# Edits to a minibinder against antibiotic biosynthesis monooxygenase

The target is antibiotic biosynthesis monooxygenase from Cellvibrionales.

Target sequence: MTTVVSARFKLHQDSWEDYLEAARIIIPPTRKEEGCVHYGITLDLIEDHVIWITEEWESEEHLMTHLGTSHVSDFLQKASGFQILDAEVKKYTVSEVGTIDV

Starting minibinder sequence: DDEEEEEEDLINQLKIKIGLFEFVLRLYKYNVAKLKAAAKKAKKKKKGKDKVKSLEKEIKNIKKVIKVLKKILKNLFKKIIKLLQ

Predicted structure:
């Protein structure tokens, strides 16, 4: 069953550049994983030093495989040194995915 | 006092990180338990040998990350305890 993750993080300005570098490193290998439909890390247009992570996986099993990769482990180690001011992580189990035709 | 306010801010940042990494650790532990149950179920099926091998590899990989997460949390707890003395 399709699994979507939506996360919001607010970083201290001193950690911003380190976060961006870590994000540039984790995104390409994640996008190449089997079952990765979407993986994006985006900047909030209004709130300074806020990022949004949006992930879509074909199944929860694909997400579990992702969690065990070395690029996730490497990111978690780097993230332990970031100054995180706020964090919210949500997981959605999706029963149906469709497109909106216009 | 600026020094007291800065120390309080650092403590609050550490609390946020500890909470985040504790949540992530619980997620990883839950996923290991789920994979172990799936592997046990697959062992009961005659054609499940390849599935069991795949699941055991995933469990091994996730356990490596759990070890990293526990080390991160240990270090964060050391930092916050030092500040609270």
């Amino acid at each position: 069953m399709t699994t979507v993750v939506s996360a919001r993080f607010k970083l201290h300005q001193d950690s911003w550049e380190d976060y961006l570098e870590a994000a540039r490193i984790i995104i390409p290998p994640t996008r190449k994983e089997e079952g990765c439909v979407h993986y994006g890390i985006t900047l909030d247009l209004i709130e300074d030093h806020v990022i949004w992570i949006t992930e879509e996986w074909e199944s929860e099993e694909h997400l579990m495989t992702h969690l065990g990769t070395s690029h996730v482990s490497d990111f978690l180690q780097k993230a332990s040194g970031f100054q995180i001011l706020d964090a919210e992580v949500k997981k959605y189990t999706v029963s149906e995915v469709g497109t909106i035709d216009v | 006092d600026d020094e007291e306010e800065e120390e309080e801010d650092l403590i609050n940042q550490l609390k946020i990180k500890i909470g985040l990494f504790e949540f992530v650790l619980r997620l990883y532990k839950y996923n290991v338990a789920k994979l172990k149950a799936a592997a046990k179920k697959a062992k009961k099926k005659k054609k499940g040998k390849d599935k069991v091998k795949s699941l055991e590899k995933e469990i091994k990989n996730i356990k490596k990350v759990i070890k990293v997460l526990k080390k991160i949390l240990k270090n964060l707890f050391k930092k916050i305890i030092k500040l609270l003395q």

All structures and changes in binding described here are predicted, not measured.

Design 1. I72L, made on the starting binder, is predicted to diminish binding sharply. In the template, meaning the best design so far, Ile72 sits on binder helix 2 and rests against the target's Leu76 and Ser80. With leucine there, the binder cannot be placed reliably, so its new contacts are unknown. The two side chains match in size and are both hydrophobic, which suggests that shape matters here, perhaps isoleucine's branch next to the backbone. The starting binder remains the template.

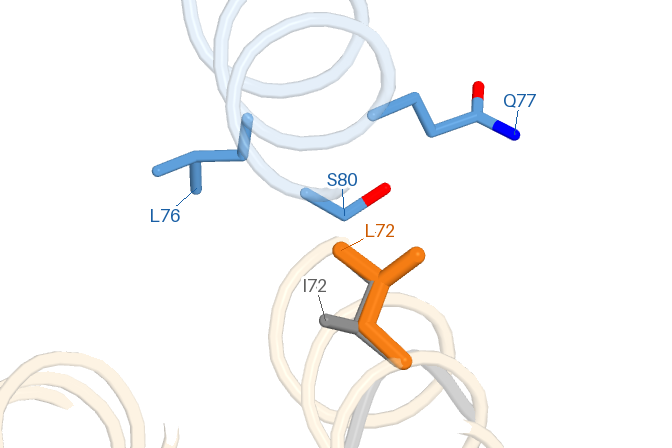
I72L beside target Leu76, Gln77 and Ser80, with the old side chain in gray, the new one in orange and the target's residues in blue. In every panel, a dashed line is a polar contact in that particular model; only those that persist from model to model count as bonds in the text.

Design 2. L35E is strongly disfavored by the calculation. Leu35, on binder helix 1, lies against target Met64, and the edited binder has no dependable position on the target. A likely reason is that glutamate must shed water to approach a methionine, which offers no opposite charge in return. The template keeps its leucine.

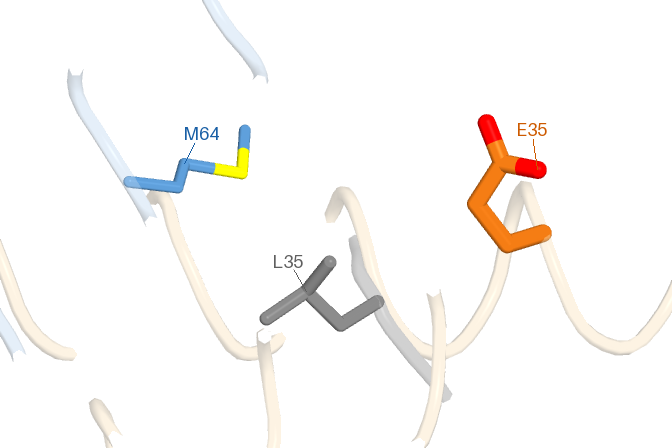
L35E near target Met64, with the variant laid onto the template's pose.

Design 3. With L20E, predicted binding is greatly reduced. Leu20 of binder helix 1 meets the target's Phe9 and Ala87, the latter on a strand. Neither side chain can hydrogen-bond to a carboxylate, so burying a charge here is probably costly. This inference rests on the template alone, because the model of the new complex is too uncertain to read. The edit is dropped.

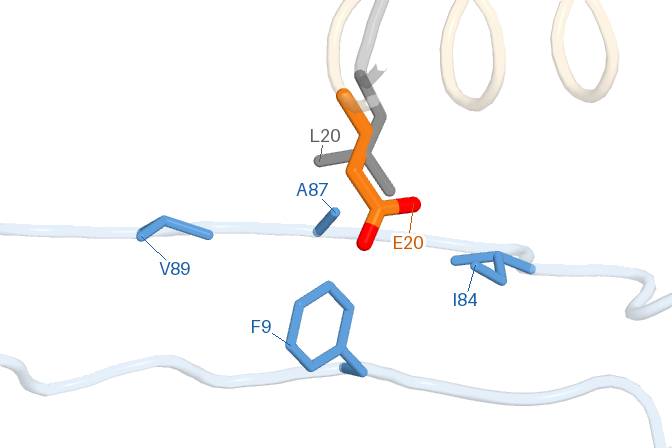
L20E among target Phe9, Ile84, Ala87 and Val89.

Design 4. I16M+K17I+K34R, all on binder helix 1, is predicted to be very damaging. In the template, binder Ile16 touches target Leu85, while binder Lys17 hydrogen-bonds to the backbone of target Ser80 and Phe82 and leans on Ile84. Farther along, binder Lys34 forms a salt bridge with target Glu60 and contacts Met64. Isoleucine at position 17 cannot make side-chain hydrogen bonds, which is one plausible cost. However, no trustworthy complex emerges and the three edits cannot be judged separately. None is kept.

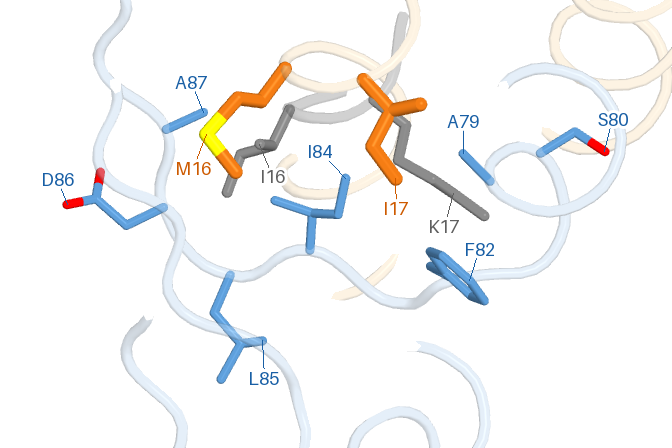
K17I and I16M alongside target Ser80, Phe82, Ile84 and Leu85.

Design 5. The calculation disfavors K17E+I62V. Glutamate at binder position 17 cannot donate the hydrogen bonds that lysine gives to the target backbone at Ser80 and Phe82, and its charge may sit poorly near carbonyl oxygens. On binder helix 2, valine shortens Ile62, which reaches target Met64. Either edit could be responsible, and the binder's placement is too doubtful to show which. The template stands.

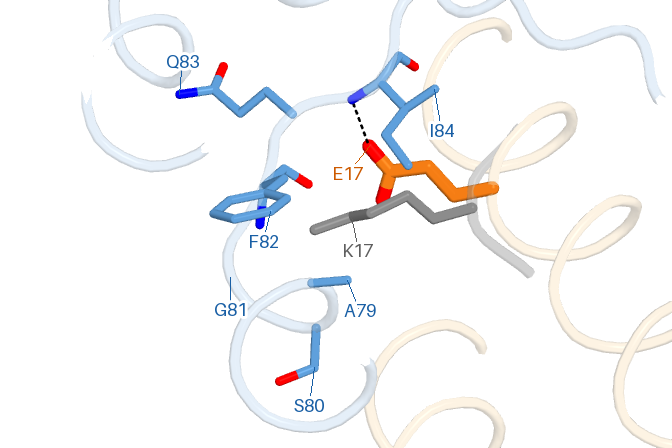
K17E next to the target stretch from Ala79 to Ile84.

Design 6. K34N+I62R is predicted to diminish binding. Binder Asn34 makes no lasting contact, giving up both the salt bridge to target Glu60 and the packing against Met64. Binder Arg62 replaces isoleucine's packing on target Met64 with a hydrogen bond to that residue's backbone and a contact with Gly68. Elsewhere, binder Phe21 gains target Leu76, but binder Leu35, Glu58 and Asn61 lose their respective contacts with target Met64, Thr65 and Gly68. The new interactions apparently fail to repay these losses, many of which center on the methionine. Neither edit is carried forward.

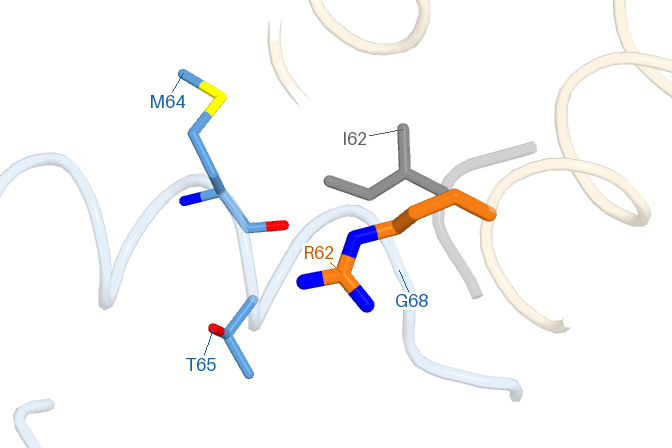
I62R with target Met64, Thr65 and Gly68.

Design 7. E58M is predicted to boost binding greatly. Glu58, on binder helix 2, hydrogen-bonds to target Thr65 but also holds its negative charge close to target Glu61. Methionine forgoes the hydrogen bond and lies against the target's Glu61 and Met64. As the only edit, it accounts for the gain, probably by both relieving repulsion and adding nonpolar contact. A hydrogen bond can be worth giving up when the group that makes it faces a like charge. This design becomes the template.

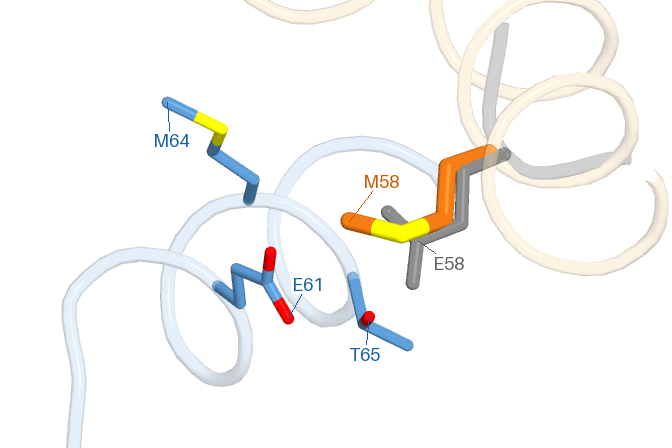
E58M facing target Glu61, Met64 and Thr65.

Design 8. With I16K+L55F+K79Q, predicted binding is improved. On binder helix 2, Leu55 only grazes target Glu61, whereas the larger Phe55 settles against it. On helix 1, Lys16 trades isoleucine's packing on target Leu85 for a light brush with Ile84 and Leu85. Binder position 79 has no consistent target contact before or after. Binder Leu20 also picks up target Ile84, while binder Gln13 and Met58 lose target Leu85 and Met64, respectively. The phenyl ring's added surface is a reasonable explanation, but no design isolates it. All three edits enter the template.

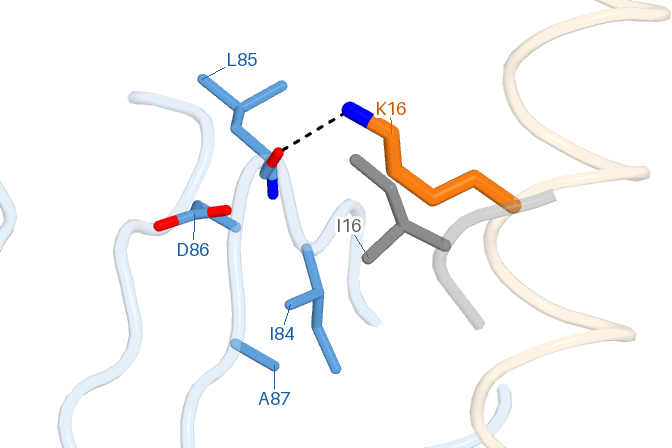
I16K beside target Ile84, Leu85, Asp86 and Ala87.

Design 9. D50K leaves predicted binding essentially unchanged. Neither aspartate nor lysine at this position on binder helix 2 engages the target in a sustained way. The charge reversal presumably lies too far from a partner to matter, and the template retains Asp50.

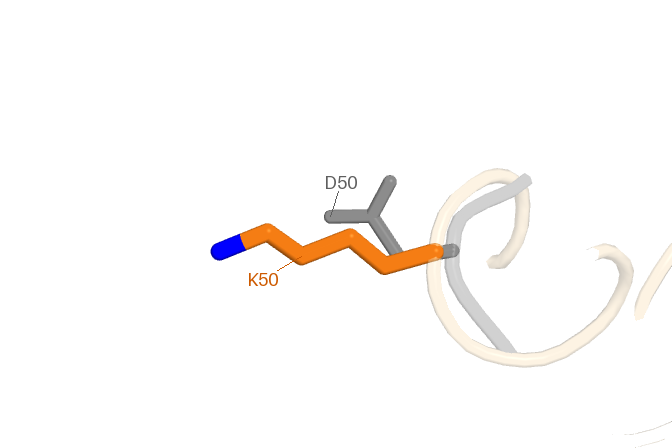
D50K on the binder, with no target residue close enough to be drawn.

Design 10. Y28E+N31Q is predicted to be severely damaging. Both edits fall on binder helix 1, where Tyr28 presses against target Leu67 and hydrogen-bonds to its backbone, and Asn31 touches target Met64. Glutamate removes the aromatic ring and its hydrogen-bond donor while bringing a charge toward a leucine. That looks more disruptive than lengthening an amide side chain by one carbon, but without a reliable model of the complex, either edit may contribute. Both are set aside.

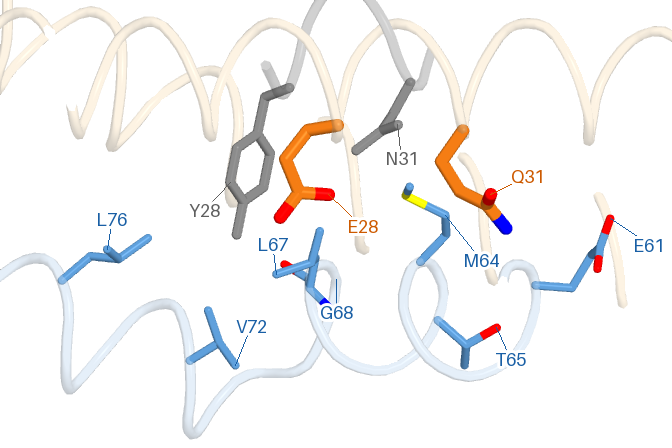
Y28E and N31Q near target Met64, Leu67, Gly68, Val72 and Leu76.

Design 11. K17N+N31Y is favored by the calculation. Where binder Asn31 contacts only target Met64, Tyr31 spreads across Glu60, Met64 and Leu67 and hydrogen-bonds to the target's Glu60 and Lys91. Binder Asn17 keeps the hydrogen bond to the backbone of target Phe82 but lets go of Ser80. In addition, binder Gln13 gains a hydrogen bond to the backbone of target Ile84, and binder Met58 regains target Met64 as binder Lys34 leaves it. Tyrosine's nonpolar ring and polar tip seem well matched to this mixed patch, although its share of the gain cannot be separated from that of Asn17. The template takes both edits.

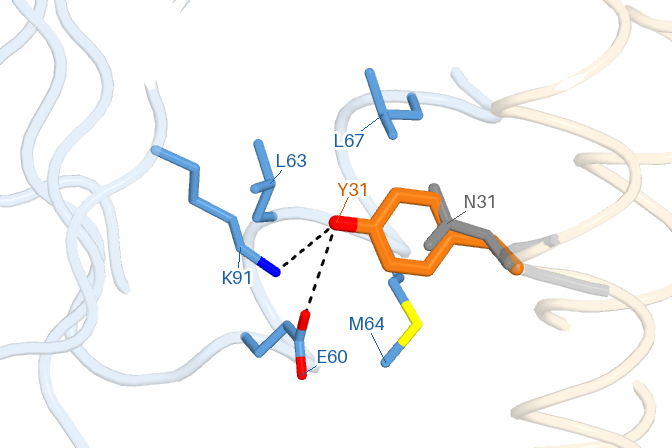
N31Y among target Glu60, Leu63, Met64, Leu67 and Lys91.

Design 12. K70I is predicted to be tolerated, with no clear gain or loss. Lys70 on binder helix 2 has no persistent contact with the target, and isoleucine finds none either. Extra hydrophobic surface seems to add nothing where it has no partner to cover. The template stays as it is.

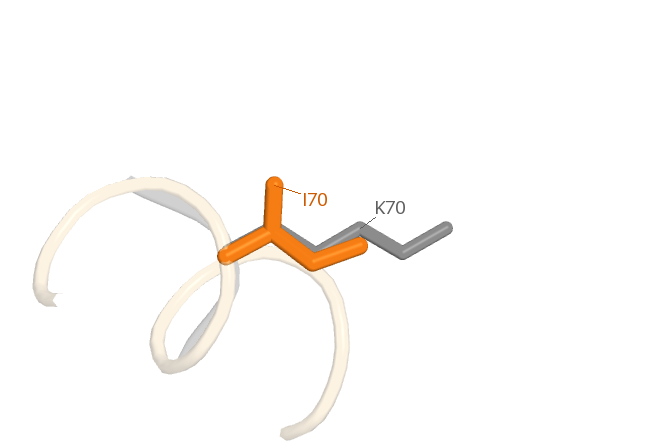
K70I on the binder, with no target residue near enough to appear.

Design 13. For K51G+F55K+V65K, predicted binding is steeply reduced. All three positions lie on binder helix 2: Lys51 skims target Glu61, Phe55 rests on that same residue, and Val65 sits over target Gly68. The calculation finds no convincing arrangement for the edited binder, leaving several possible causes. Glycine may loosen the helix, Lys55 lacks the ring's broad surface, and a long, charged Lys65 may fit poorly where the target's glycine lets the helices approach closely. The edits are discarded.

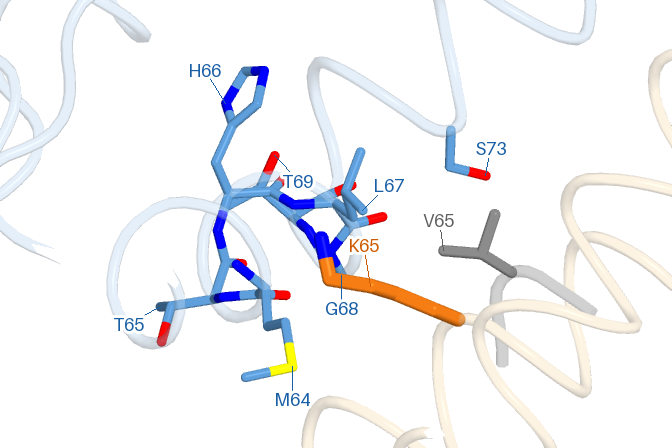
V65K near target Leu67, Gly68, Thr69 and Ser73, with the variant laid onto the template's pose.

Design 14. The calculation heavily disfavors K34I+N61L. On binder helix 1, Ile34 exchanges lysine's salt bridge with target Glu60 for packing against Met64. On helix 2, Leu61 contacts target Gly68 just as asparagine does. Binder Gln13 also loses its hydrogen bond to the backbone of target Ile84. The missing salt bridge is a plausible cause, in line with design 6, though in both designs a second edit may share the blame. The template keeps Lys34 and Asn61.

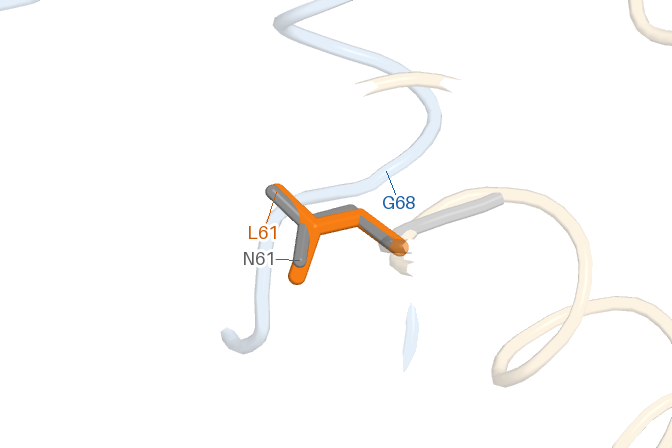
N61L opposite target Gly68.

Design 15. With L20I+Y28H, predicted binding is about unchanged. On binder helix 1, Ile20 maintains leucine's contact with target Ile84 and adds Ala87. Binder His28 reproduces both roles of tyrosine, lying against target Leu67 and hydrogen-bonding to its backbone. Binder Val24 and Lys34 gain contacts with target Leu76 and Met64, respectively, without a net benefit. Unlike the glutamates of designs 3 and 10, these edits preserve a hydrophobic side chain and a ring with a donor, which may be why they are tolerated. They are not adopted.

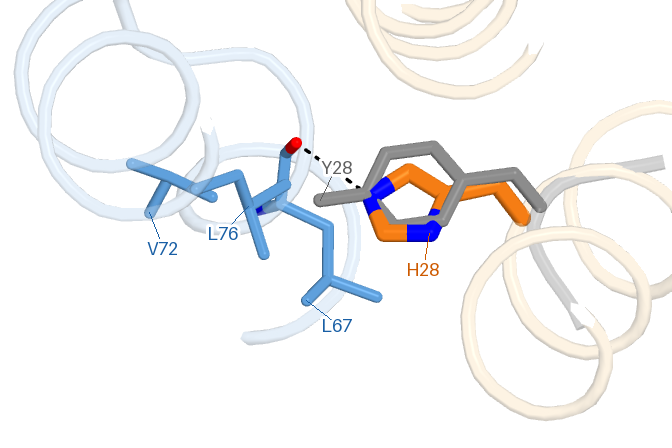
Y28H with target Leu67, Val72 and Leu76.

Design 16. I72M is predicted to diminish binding. Methionine on binder helix 2 reaches the same target residues as the template's isoleucine: Leu76, Gln77 and Ser80. However, binder Leu69, a turn away, loses its contact with target Leu76. Together with design 1, this suggests that isoleucine's compact, branched shape helps this part of the helix seat against the target. The template keeps Ile72.

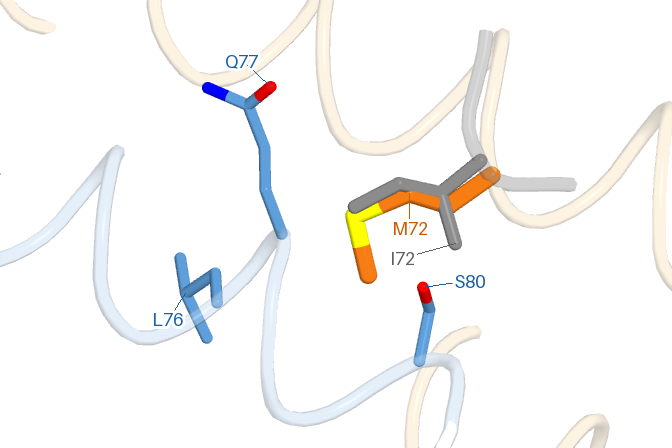
I72M beside target Leu76, Gln77 and Ser80.

The best design overall is design 11, which carries I16K+K17N+N31Y+L55F+E58M+K79Q. Its predicted binding is greatly improved over that of the starting binder, and its interface is modelled with confidence.

Final sequence: DDEEEEEEDLINQLKKNIGLFEFVLRLYKYYVAKLKAAAKKAKKKKKGKDKVKSFEKMIKNIKKVIKVLKKILKNLFKQIIKLLQ

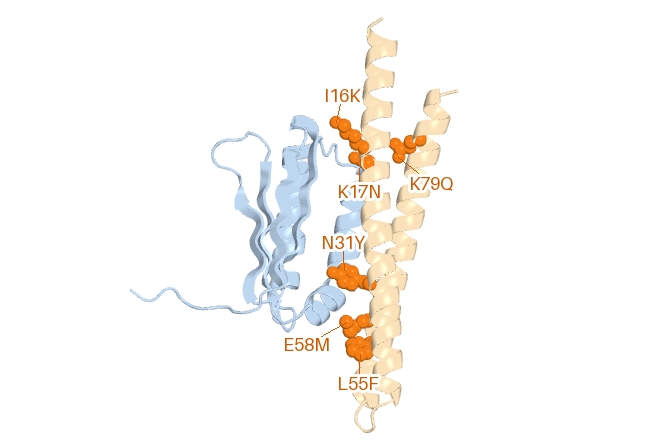
The whole final complex, with the target in pale blue, the binder in pale orange and the side chains that differ from the start as orange spheres.

The predictions favor a binder that surrounds target Met64 with largely nonpolar side chains, here Tyr31, Leu35, Met58 and Ile62. The target's two nearby glutamates are handled differently. Glu60 takes a salt bridge from binder Lys34 and a hydrogen bond from Tyr31, while Glu61 is covered by the binder's uncharged Phe55 and Met58. Among the retained edits, only E58M is supported by a test on its own.

Along the rest of binder helix 1, the predictions favor a ring with a hydrogen-bond donor at position 28, facing target Leu67, and leucine or isoleucine at position 20. Binder Gln13 and Asn17 supply polar groups for the target backbone at Ile84 and Phe82, and binder Phe21, never edited, covers target Ala79 and Ser80. On helix 2, the favored arrangement sets Asn61 and a compact Val65 over target Gly68, with Leu69 and Ile72 against target Leu76.

The predictions argue against glutamate at binder positions 20, 35 and 58, and against leucine or methionine at 72. With less certainty, since the edits come in combinations, they also argue against glutamate at 17 or 28, lysine at 65 and replacing Lys34. Edits at positions that make no target contact, such as 50 and 70, offer no predicted gain.